# Substitutions in a minibinder against a diamine N-acetyltransferase

The target is diamine N-acetyltransferase from Paenibacillus sp. J2TS4.

Target sequence: MFLQIQLLEIDKTNWFDVTQLQISEENGRKFIVPIVYSLAESKYETHLCPLAIYNKKELIGFTMYGHDPDDGNYWIYVFMIDKRAQGQGFGRAALTHLVEHICNRHQVHKVVLGHKPENEKAMRLYESVGFADTGQRINGEIIRQLVRSR

Starting binder: RKAKLQLTKYRQYRAAERGPSKKRYTIEEVEKLYEEAKARIIERHKGDPEAAEKRLNLAKLVLEAAKSEPTGLLTEDQFELVSATFDFIVNN

The two are predicted to dock like this:
Amino acid sequence: MFLQIQLLEIDKTNWFDVTQLQISEENGRKFIVPIVYSLAESKYETHLCPLAIYNKKELIGFTMYGHDPDDGNYWIYVFMIDKRAQGQGFGRAALTHLVEHICNRHQVHKVVLGHKPENEKAMRLYESVGFADTGQRINGEIIRQLVRSR
Amino acid sequence: RKAKLQLTKYRQYRAAERGPSKKRYTIEEVEKLYEEAKARIIERHKGDPEAAEKRLNLAKLVLEAAKSEPTGLLTEDQFELVSATFDFIVNN
């Protein structure tokens, strides 16, 4: 397995394919609509940065992050890997790459996210990358942060 | 519920910090936005039926999600998101 993770801007050439990404084979149509909402929101809230996740030339996922106006931190609001690409280490590799991207591009060393307590797969992924529980809860979600020393 | 109108995580967190708005919007108001978007998609992509069909199908999914609201009413955050999403589909 060769990992060449790239985070690319979303434009006319890929936005529709991004809306078609699926979390699950059997229920993917429900999850298509949430991605298009994120894309639309990013046009209104310009501090939100939607990115397509590729391995080489293959679209494998979607993320949206931004500089949160309420607390001043950079947050990952959306992170998902397409069903067909799951189980191959892409999630950890892409999330690690995204943290580096945010920190380097914006000259910061802290990244924040949240997840529902019952989402054990997301919890294990975030912990494996280094996101530690802050003790804060928002809207029933566990808030985690990653602080890079350099 | 099969097709739910979900706020983005960003809007969910903002709503939790600010508290709820009292303003509500009807499904009829959403249907009006949908019909306007549909007409704009058809005009903007005349001569390219595949591009029009992709966008019309996506806009229909947005409409159906909004119509599945159990109360028959949308919050201001929900309505703004739906309106923005129709506009995004039209313009992209």
């Amino acid at each position: 397995m060769f990992l060449q993770i790239q985070l690319l801007e979303i434009d006319k050439t890929n936005w529709f394919d991004v809306t078609q990404l699926q979390i699950s084979e059997e229920n993917g149509r429900k999850f298509i609509v949430p991605i298009v909402y994120s894309l639309a929101e990013s046009k209104y809230e310009t501090h939100l940065c939607p990115l397509a996740i590729y391995n080489k030339k293959e679209l494998i996922g979607f993320t949206m992050y931004g500089h949160d106006p309420d607390d001043g931190n950079y947050w990952i609001y959306v992170f998902m890997i397409d069903k067909r690409a799951q189980g191959q280490g892409f999630g950890r590799a892409a999330l690690t790459h995204l943290v580096e991207h945010i920190c380097n591009r914006h000259q910061v060393h802290k990244v924040v996210l949240g997840h529902k307590p019952e989402n054990e797969k997301a919890m294990r992924l975030y912990e494996s990358v280094g996101f530690a529980d802050t003790g804060q809860r928002i809207n029933g979600e566990i808030i985690r942060q990653l602080v890079r020393s350099r | 519920r099969k097709a739910k109108l979900q706020l983005t995580k960003y809007r969910q967190y903002r709503a939790a910090e600010r508290g709820p708005s009292k303003k509500r919007y009807t499904i009829e108001e959403v249907e009006k936005l949908y019909e306007e978007a549909k007409a704009r998609i058809i005009e903007r992509h005349k001569g390219d039926p595949e591009a029009a069909e992709k966008r019309l199908n996506l806009a229909k999914l947005v409409l159906e999600a909004a119509k599945s609201e159990p109360t028959g009413l949308l919050t201001e955050d929900q309505f703004e998101l739906v309106s923005a999403t129709f506009d995004f589909i039209v313009n992209n």

Every structure and binding effect described here is computed, not measured.

## N92S

The binder's last residue, Asn92, rests against target Trp15 and shares a backbone hydrogen bond with it. Serine is predicted to be tolerated, and the starting design remains the current lead. Ser92 keeps the packing without the bond, which suggests the bond is dispensable.

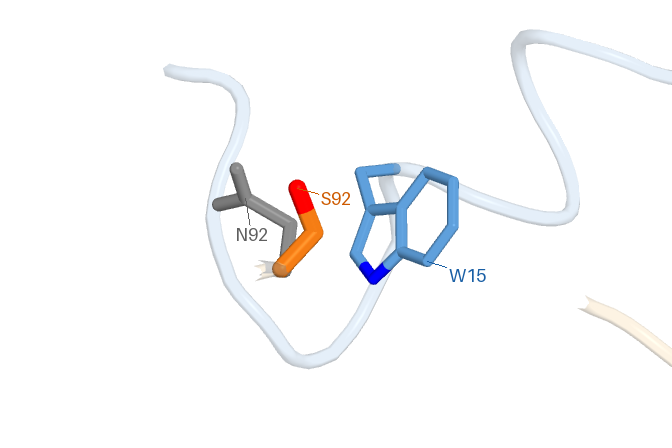
N92S beside target Trp15, with the old side chain gray, the new one orange and the target blue. Throughout, dashed lines are the polar contacts of just the one model drawn; the description keeps to bonds found in a majority of the models.

## A16V + E17N + K54L

In binder helix 1, Ala16 and Glu17 graze target Asn139 and Asp70, respectively, while Lys54 in helix 3 lies against target Phe16. Predicted affinity falls sharply, and the variant is dropped. Val16 now packs against Asn139 and the other two keep their partners, but elsewhere binder Tyr10 leaves target Glu41, and target Trp15 loses packing from binder Arg55 and its bond with Asn92. No single substitution can be blamed.

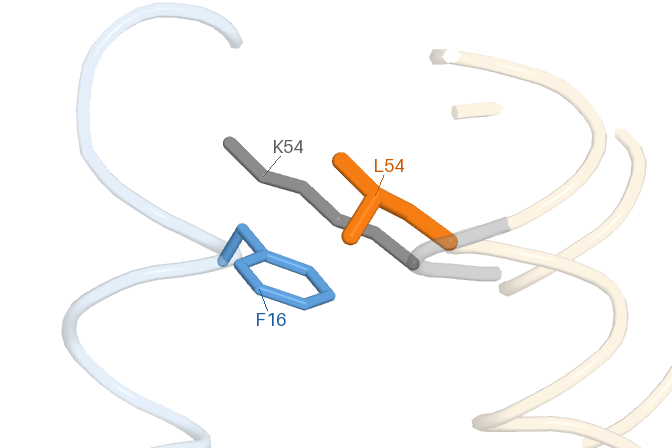
K54L next to target Phe16.

## A84L + F88T + N92K

In binder helix 4, Ala84 meets target Tyr44, and Phe88 nestles among target Trp15, Val36, Leu39, Ala40 and Lys43. Binder Asn92 also touches Trp15. The combination is predicted to be severely damaging and is discarded. Leu84 and Lys92 keep their packing partners, but Thr88 reaches only Ala40. Stripping the aromatic ring from this largely hydrophobic patch is the likeliest cause, though it is not tested alone.

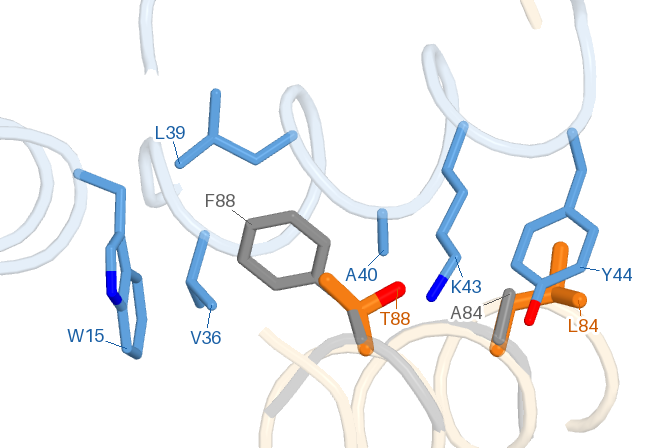
F88T and A84L with target Trp15, Val36, Leu39, Ala40, Lys43 and Tyr44.

## Q6R

Gln6, in the binder's opening loop, only brushes target Tyr37. With arginine, predicted affinity holds steady, and the current lead stands. Arg6 is just as peripheral, which probably explains the indifference.

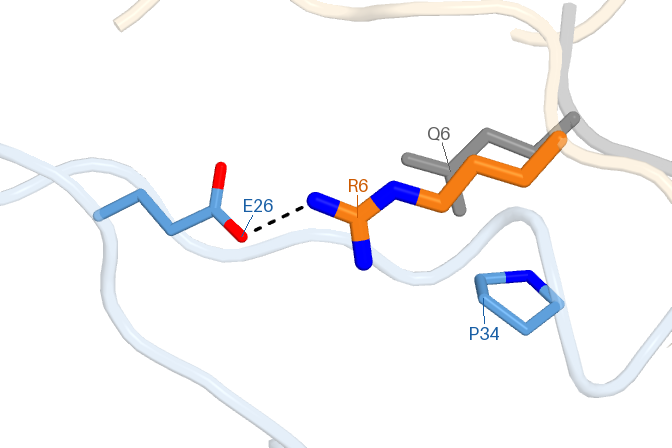
Q6R shown with target Glu26 and Pro34.

## R1Y

Arg1, at the binder's N terminus, has no lasting contact with the target. Tyrosine is predicted to be neutral and is not adopted. Its ring settles against target Lys30 and Ile32, but contacts from a presumably mobile chain end may be worth little.

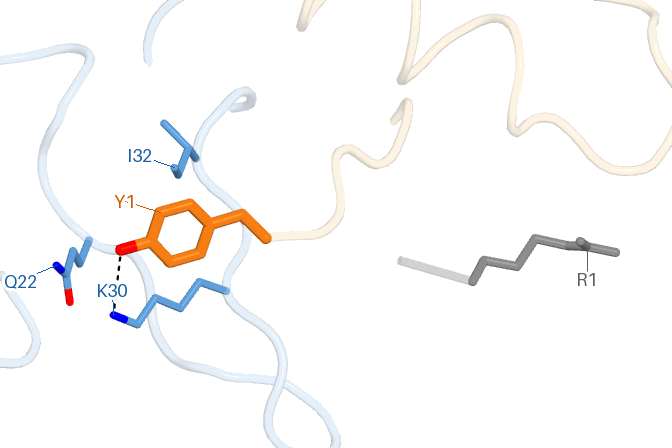
R1Y near target Lys30 and Ile32, with the old binder superposed on the new pose.

## Y10L

Tyr10 in binder helix 1 contacts target Glu41, Glu45, His47, Leu48 and Tyr77, with a hydrogen bond to His47. Leucine leaves predicted binding about the same, so tyrosine stays. Leu10 retains Leu48 and Tyr77, while binder Ala16 picks up target Asn139. The hydrophobic part of the contact may be enough here.

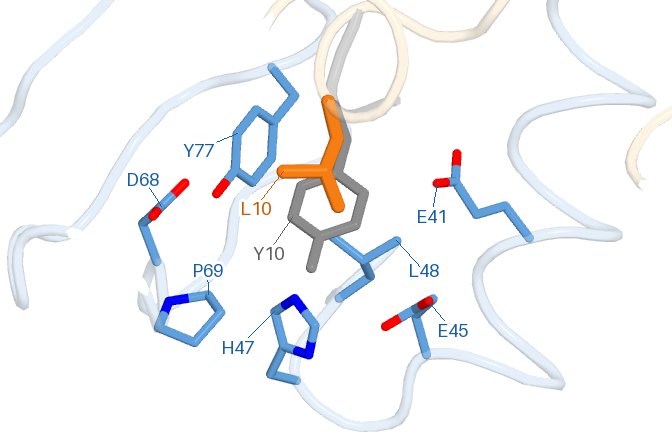
Y10L among target Glu41, Glu45, His47, Leu48 and Tyr77.

## K2R + L81K + F88P

Lys2 in the binder's opening loop leans on target Lys30. In helix 4, Leu81 touches target Tyr37, and Phe88 covers the patch around target Trp15 and Val36. These substitutions are predicted to diminish binding greatly and are rejected. The variant cannot be placed reliably on the target, so there are no new contacts to interpret. Proline plausibly distorts the helix as well as removing the ring, and Lys81 may add an unwelcome charge.

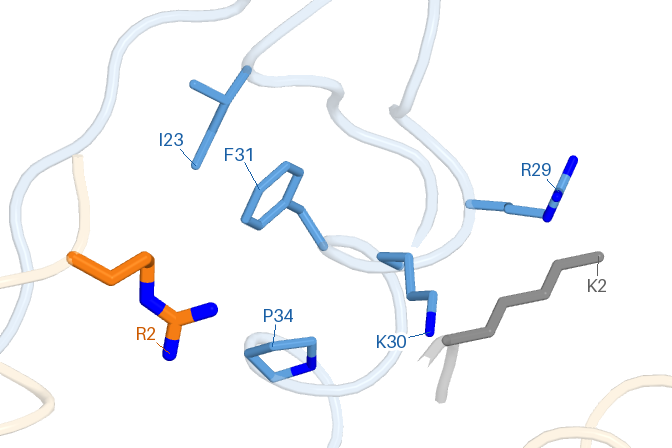
K2R near target Arg29, Lys30 and Phe31, with the variant superposed on the earlier design's pose.

## K2R

Here binder Lys2, the neighbor of target Lys30, changes alone. The substitution is predicted to be tolerated, without displacing the current lead. Arg2 finds no stable partner, so the Lys30 contact seems expendable, and the preceding loss probably arises in helix 4.

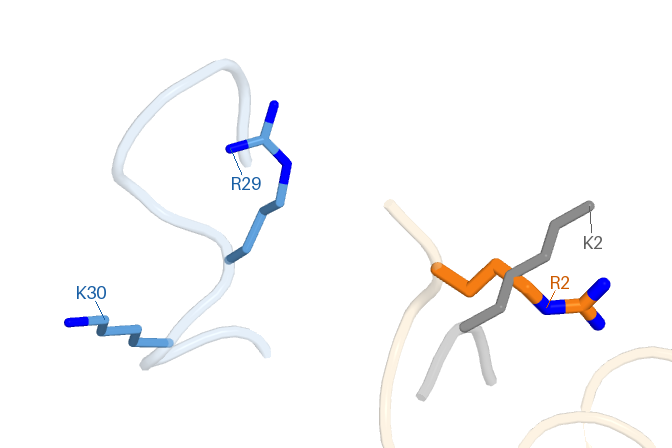
K2R with target Arg29 and Lys30.

## A84V

Ala84 in binder helix 4 faces target Tyr44. With valine the modelled interface is about as good, and alanine is retained. Val84 meets the same ring, apparently finding room for its extra bulk but nothing more to gain.

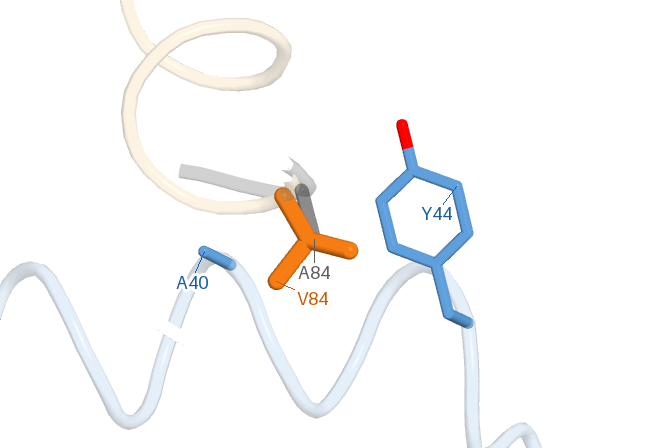
A84V alongside target Ala40 and Tyr44.

## R11Q + L58N + L81F

Binder Arg11, in helix 1, forms a salt bridge with target Glu41. Leu58 in helix 3 sits against target Trp15, Thr19 and Val36, and binder Leu81 against target Tyr37. The modelled interface deteriorates badly, and none of the substitutions is kept.

Gln11 trades the salt bridge for a hydrogen bond, Asn58 bonds to Thr19 but leaves Trp15, and Phe81 touches Tyr37 and Glu41. Binder Phe88 and Asn92 also lose Trp15. New polar contacts seem a poor exchange for packing around that tryptophan, though the three effects are entangled.

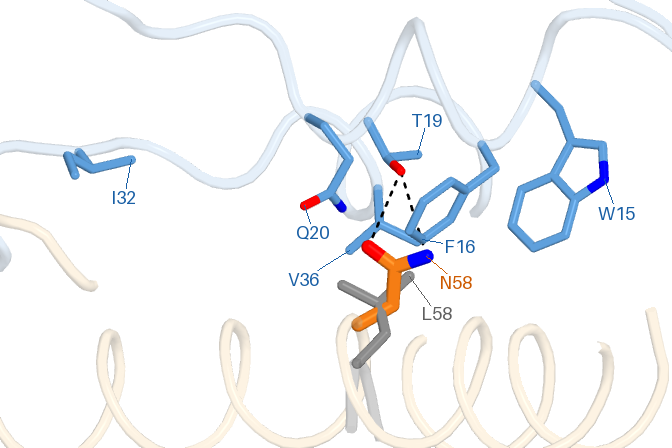
L58N amid target Trp15, Phe16, Thr19, Gln20 and Val36.

## L81F

This variant changes only binder Leu81, which lies against target Tyr37. Predicted affinity falls, less steeply than with the triple substitution, and leucine stays. Phe81 still meets Tyr37 and binder Thr8 gains target Ser38, but target Trp15 loses its contact with binder Arg55 and its bond with Asn92. The larger ring may nudge the binder into a poorer fit.

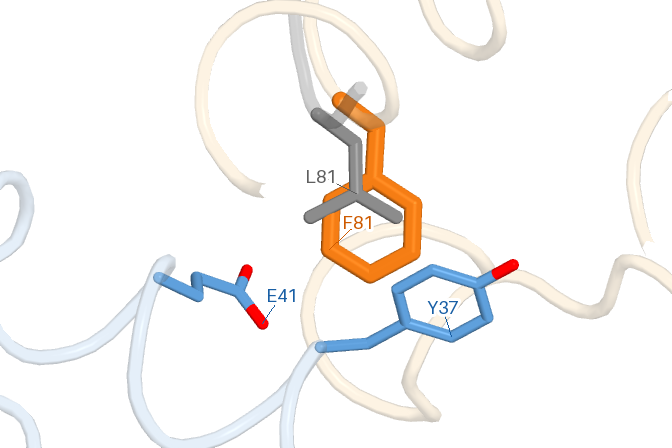
L81F beside target Tyr37 and Glu41.

## V62A

Val62 in binder helix 3 also abuts target Tyr37. Alanine is predicted to boost binding, and this variant becomes the current lead. Ala62 keeps the contact and adds a backbone hydrogen bond with Tyr37. Binder Leu61 and Ala65 now reach target Pro34, and binder Val82 reaches Tyr37, although Thr8 slips off it. A smaller side chain probably lets helix 3 settle closer. The Trp15 interactions lost with L81F disappear here too, so their loss alone is unlikely to explain the earlier declines.

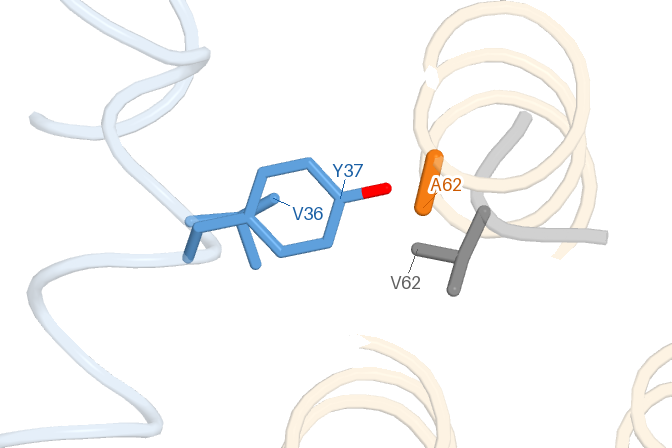
V62A with target Val36 and Tyr37.

## T8S + Y10R + Q12A

Binder Thr8, just before helix 1, packs against and hydrogen-bonds to target Glu41. In the current lead, Tyr10 touches target Glu45, His47, Leu48, Pro69 and Tyr77, and Gln12 bonds to target Asn139. Predicted affinity hardly moves, and the variant is not carried forward. Ser8 keeps its hydrogen bond, Ala12 disengages, and Arg10 gives up Leu48 while gaining a salt bridge to Glu45 and a hydrogen bond to His47. Gains and losses may cancel.

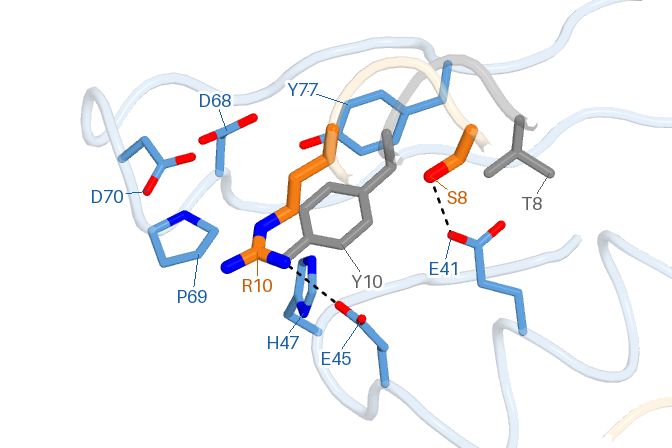
Y10R and T8S with target Glu41, Glu45, His47, Pro69 and Tyr77.

## E17R + A62V + A65D

Glu17 in binder helix 1 skims target Asp70. In helix 3, Ala62, which here reverts to valine, has its backbone bond with target Tyr37, and Ala65 touches target Pro34. Together the substitutions are predicted to be advantageous, making this the current lead.

Arg17 forms salt bridges with target Asp68 and Asp70, and binder Arg18 also pairs with Asp70. Val62 packs against Tyr37 without the backbone bond, while Asp65 supplies a hydrogen bond to that tyrosine. Reversing a negative charge beside an acidic loop is an attractive explanation, but Asp65 may contribute as well, and neither is tested alone.

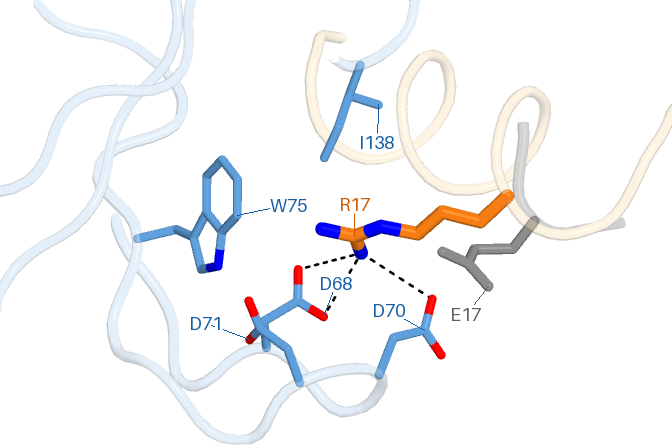
E17R near target Asp68, Asp70 and Asp71.

## T85I

Thr85 in binder helix 4 fits against target Val36, Tyr37 and Ala40. Isoleucine is predicted to diminish binding, so threonine stays. Ile85 has the same neighbors, but binder Val62 loses Tyr37 and binder Ile89 loses Val36, while binder Lys4 and Asp65 gain polar contacts with target Arg29. The extra bulk may pry the surrounding packing apart.

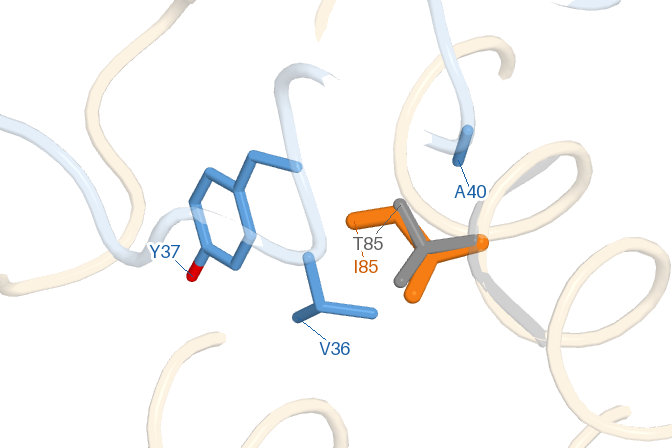
T85I against target Val36, Tyr37 and Ala40.

## The design carrying E17R + A65D

The best design overall comes from V62A followed by E17R + A62V + A65D. With valine restored, it differs from the start only by E17R + A65D, yet its predicted binding is far better and its interface is modelled with confidence.

Final binder: RKAKLQLTKYRQYRAARRGPSKKRYTIEEVEKLYEEAKARIIERHKGDPEAAEKRLNLAKLVLEDAKSEPTGLLTEDQFELVSATFDFIVNN

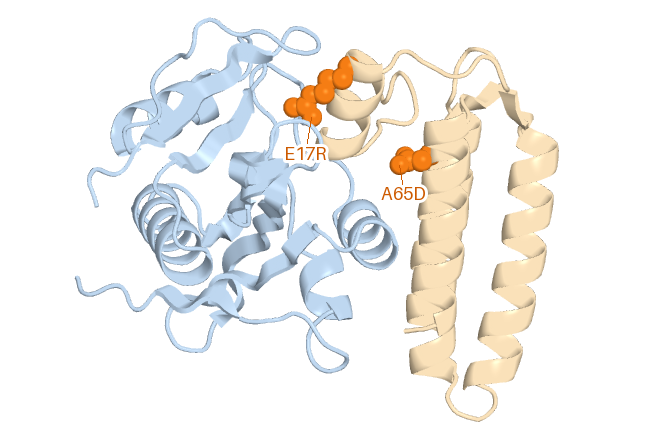
The final complex, with the target pale blue, the binder pale orange and the side chains of E17R + A65D as orange spheres.

## What the predictions favor against this target

On the target's helical surface, the predictions favor close, mostly hydrophobic packing. Binder Phe88 and Leu58 appear to anchor the patch around target Trp15 and Val36, although both are replaced only in combination with other residues. Target Tyr37 suits modestly sized binder side chains, namely Leu81, Thr85 and valine or alanine at 62, and both improvements give it a hydrogen-bond partner.

Along helix 1, the favored design matches the target's acidic residues with positive charge: binder Lys9 pairs with Glu141, Arg11 with Glu41, Arg14 with Glu45, and Arg17 and Arg18 with the loop bearing Asp68 and Asp70. Binder Tyr10 and Tyr13 add packing around target Tyr77, with leucine also accepted at 10.

Binder positions 1, 2, 6, 84 and 92 accept the single substitutions tried without predicted gain. The predictions argue against extra bulk at 81 and 85 and, less directly, against polar replacements at 58 and 88 or a proline in helix 4.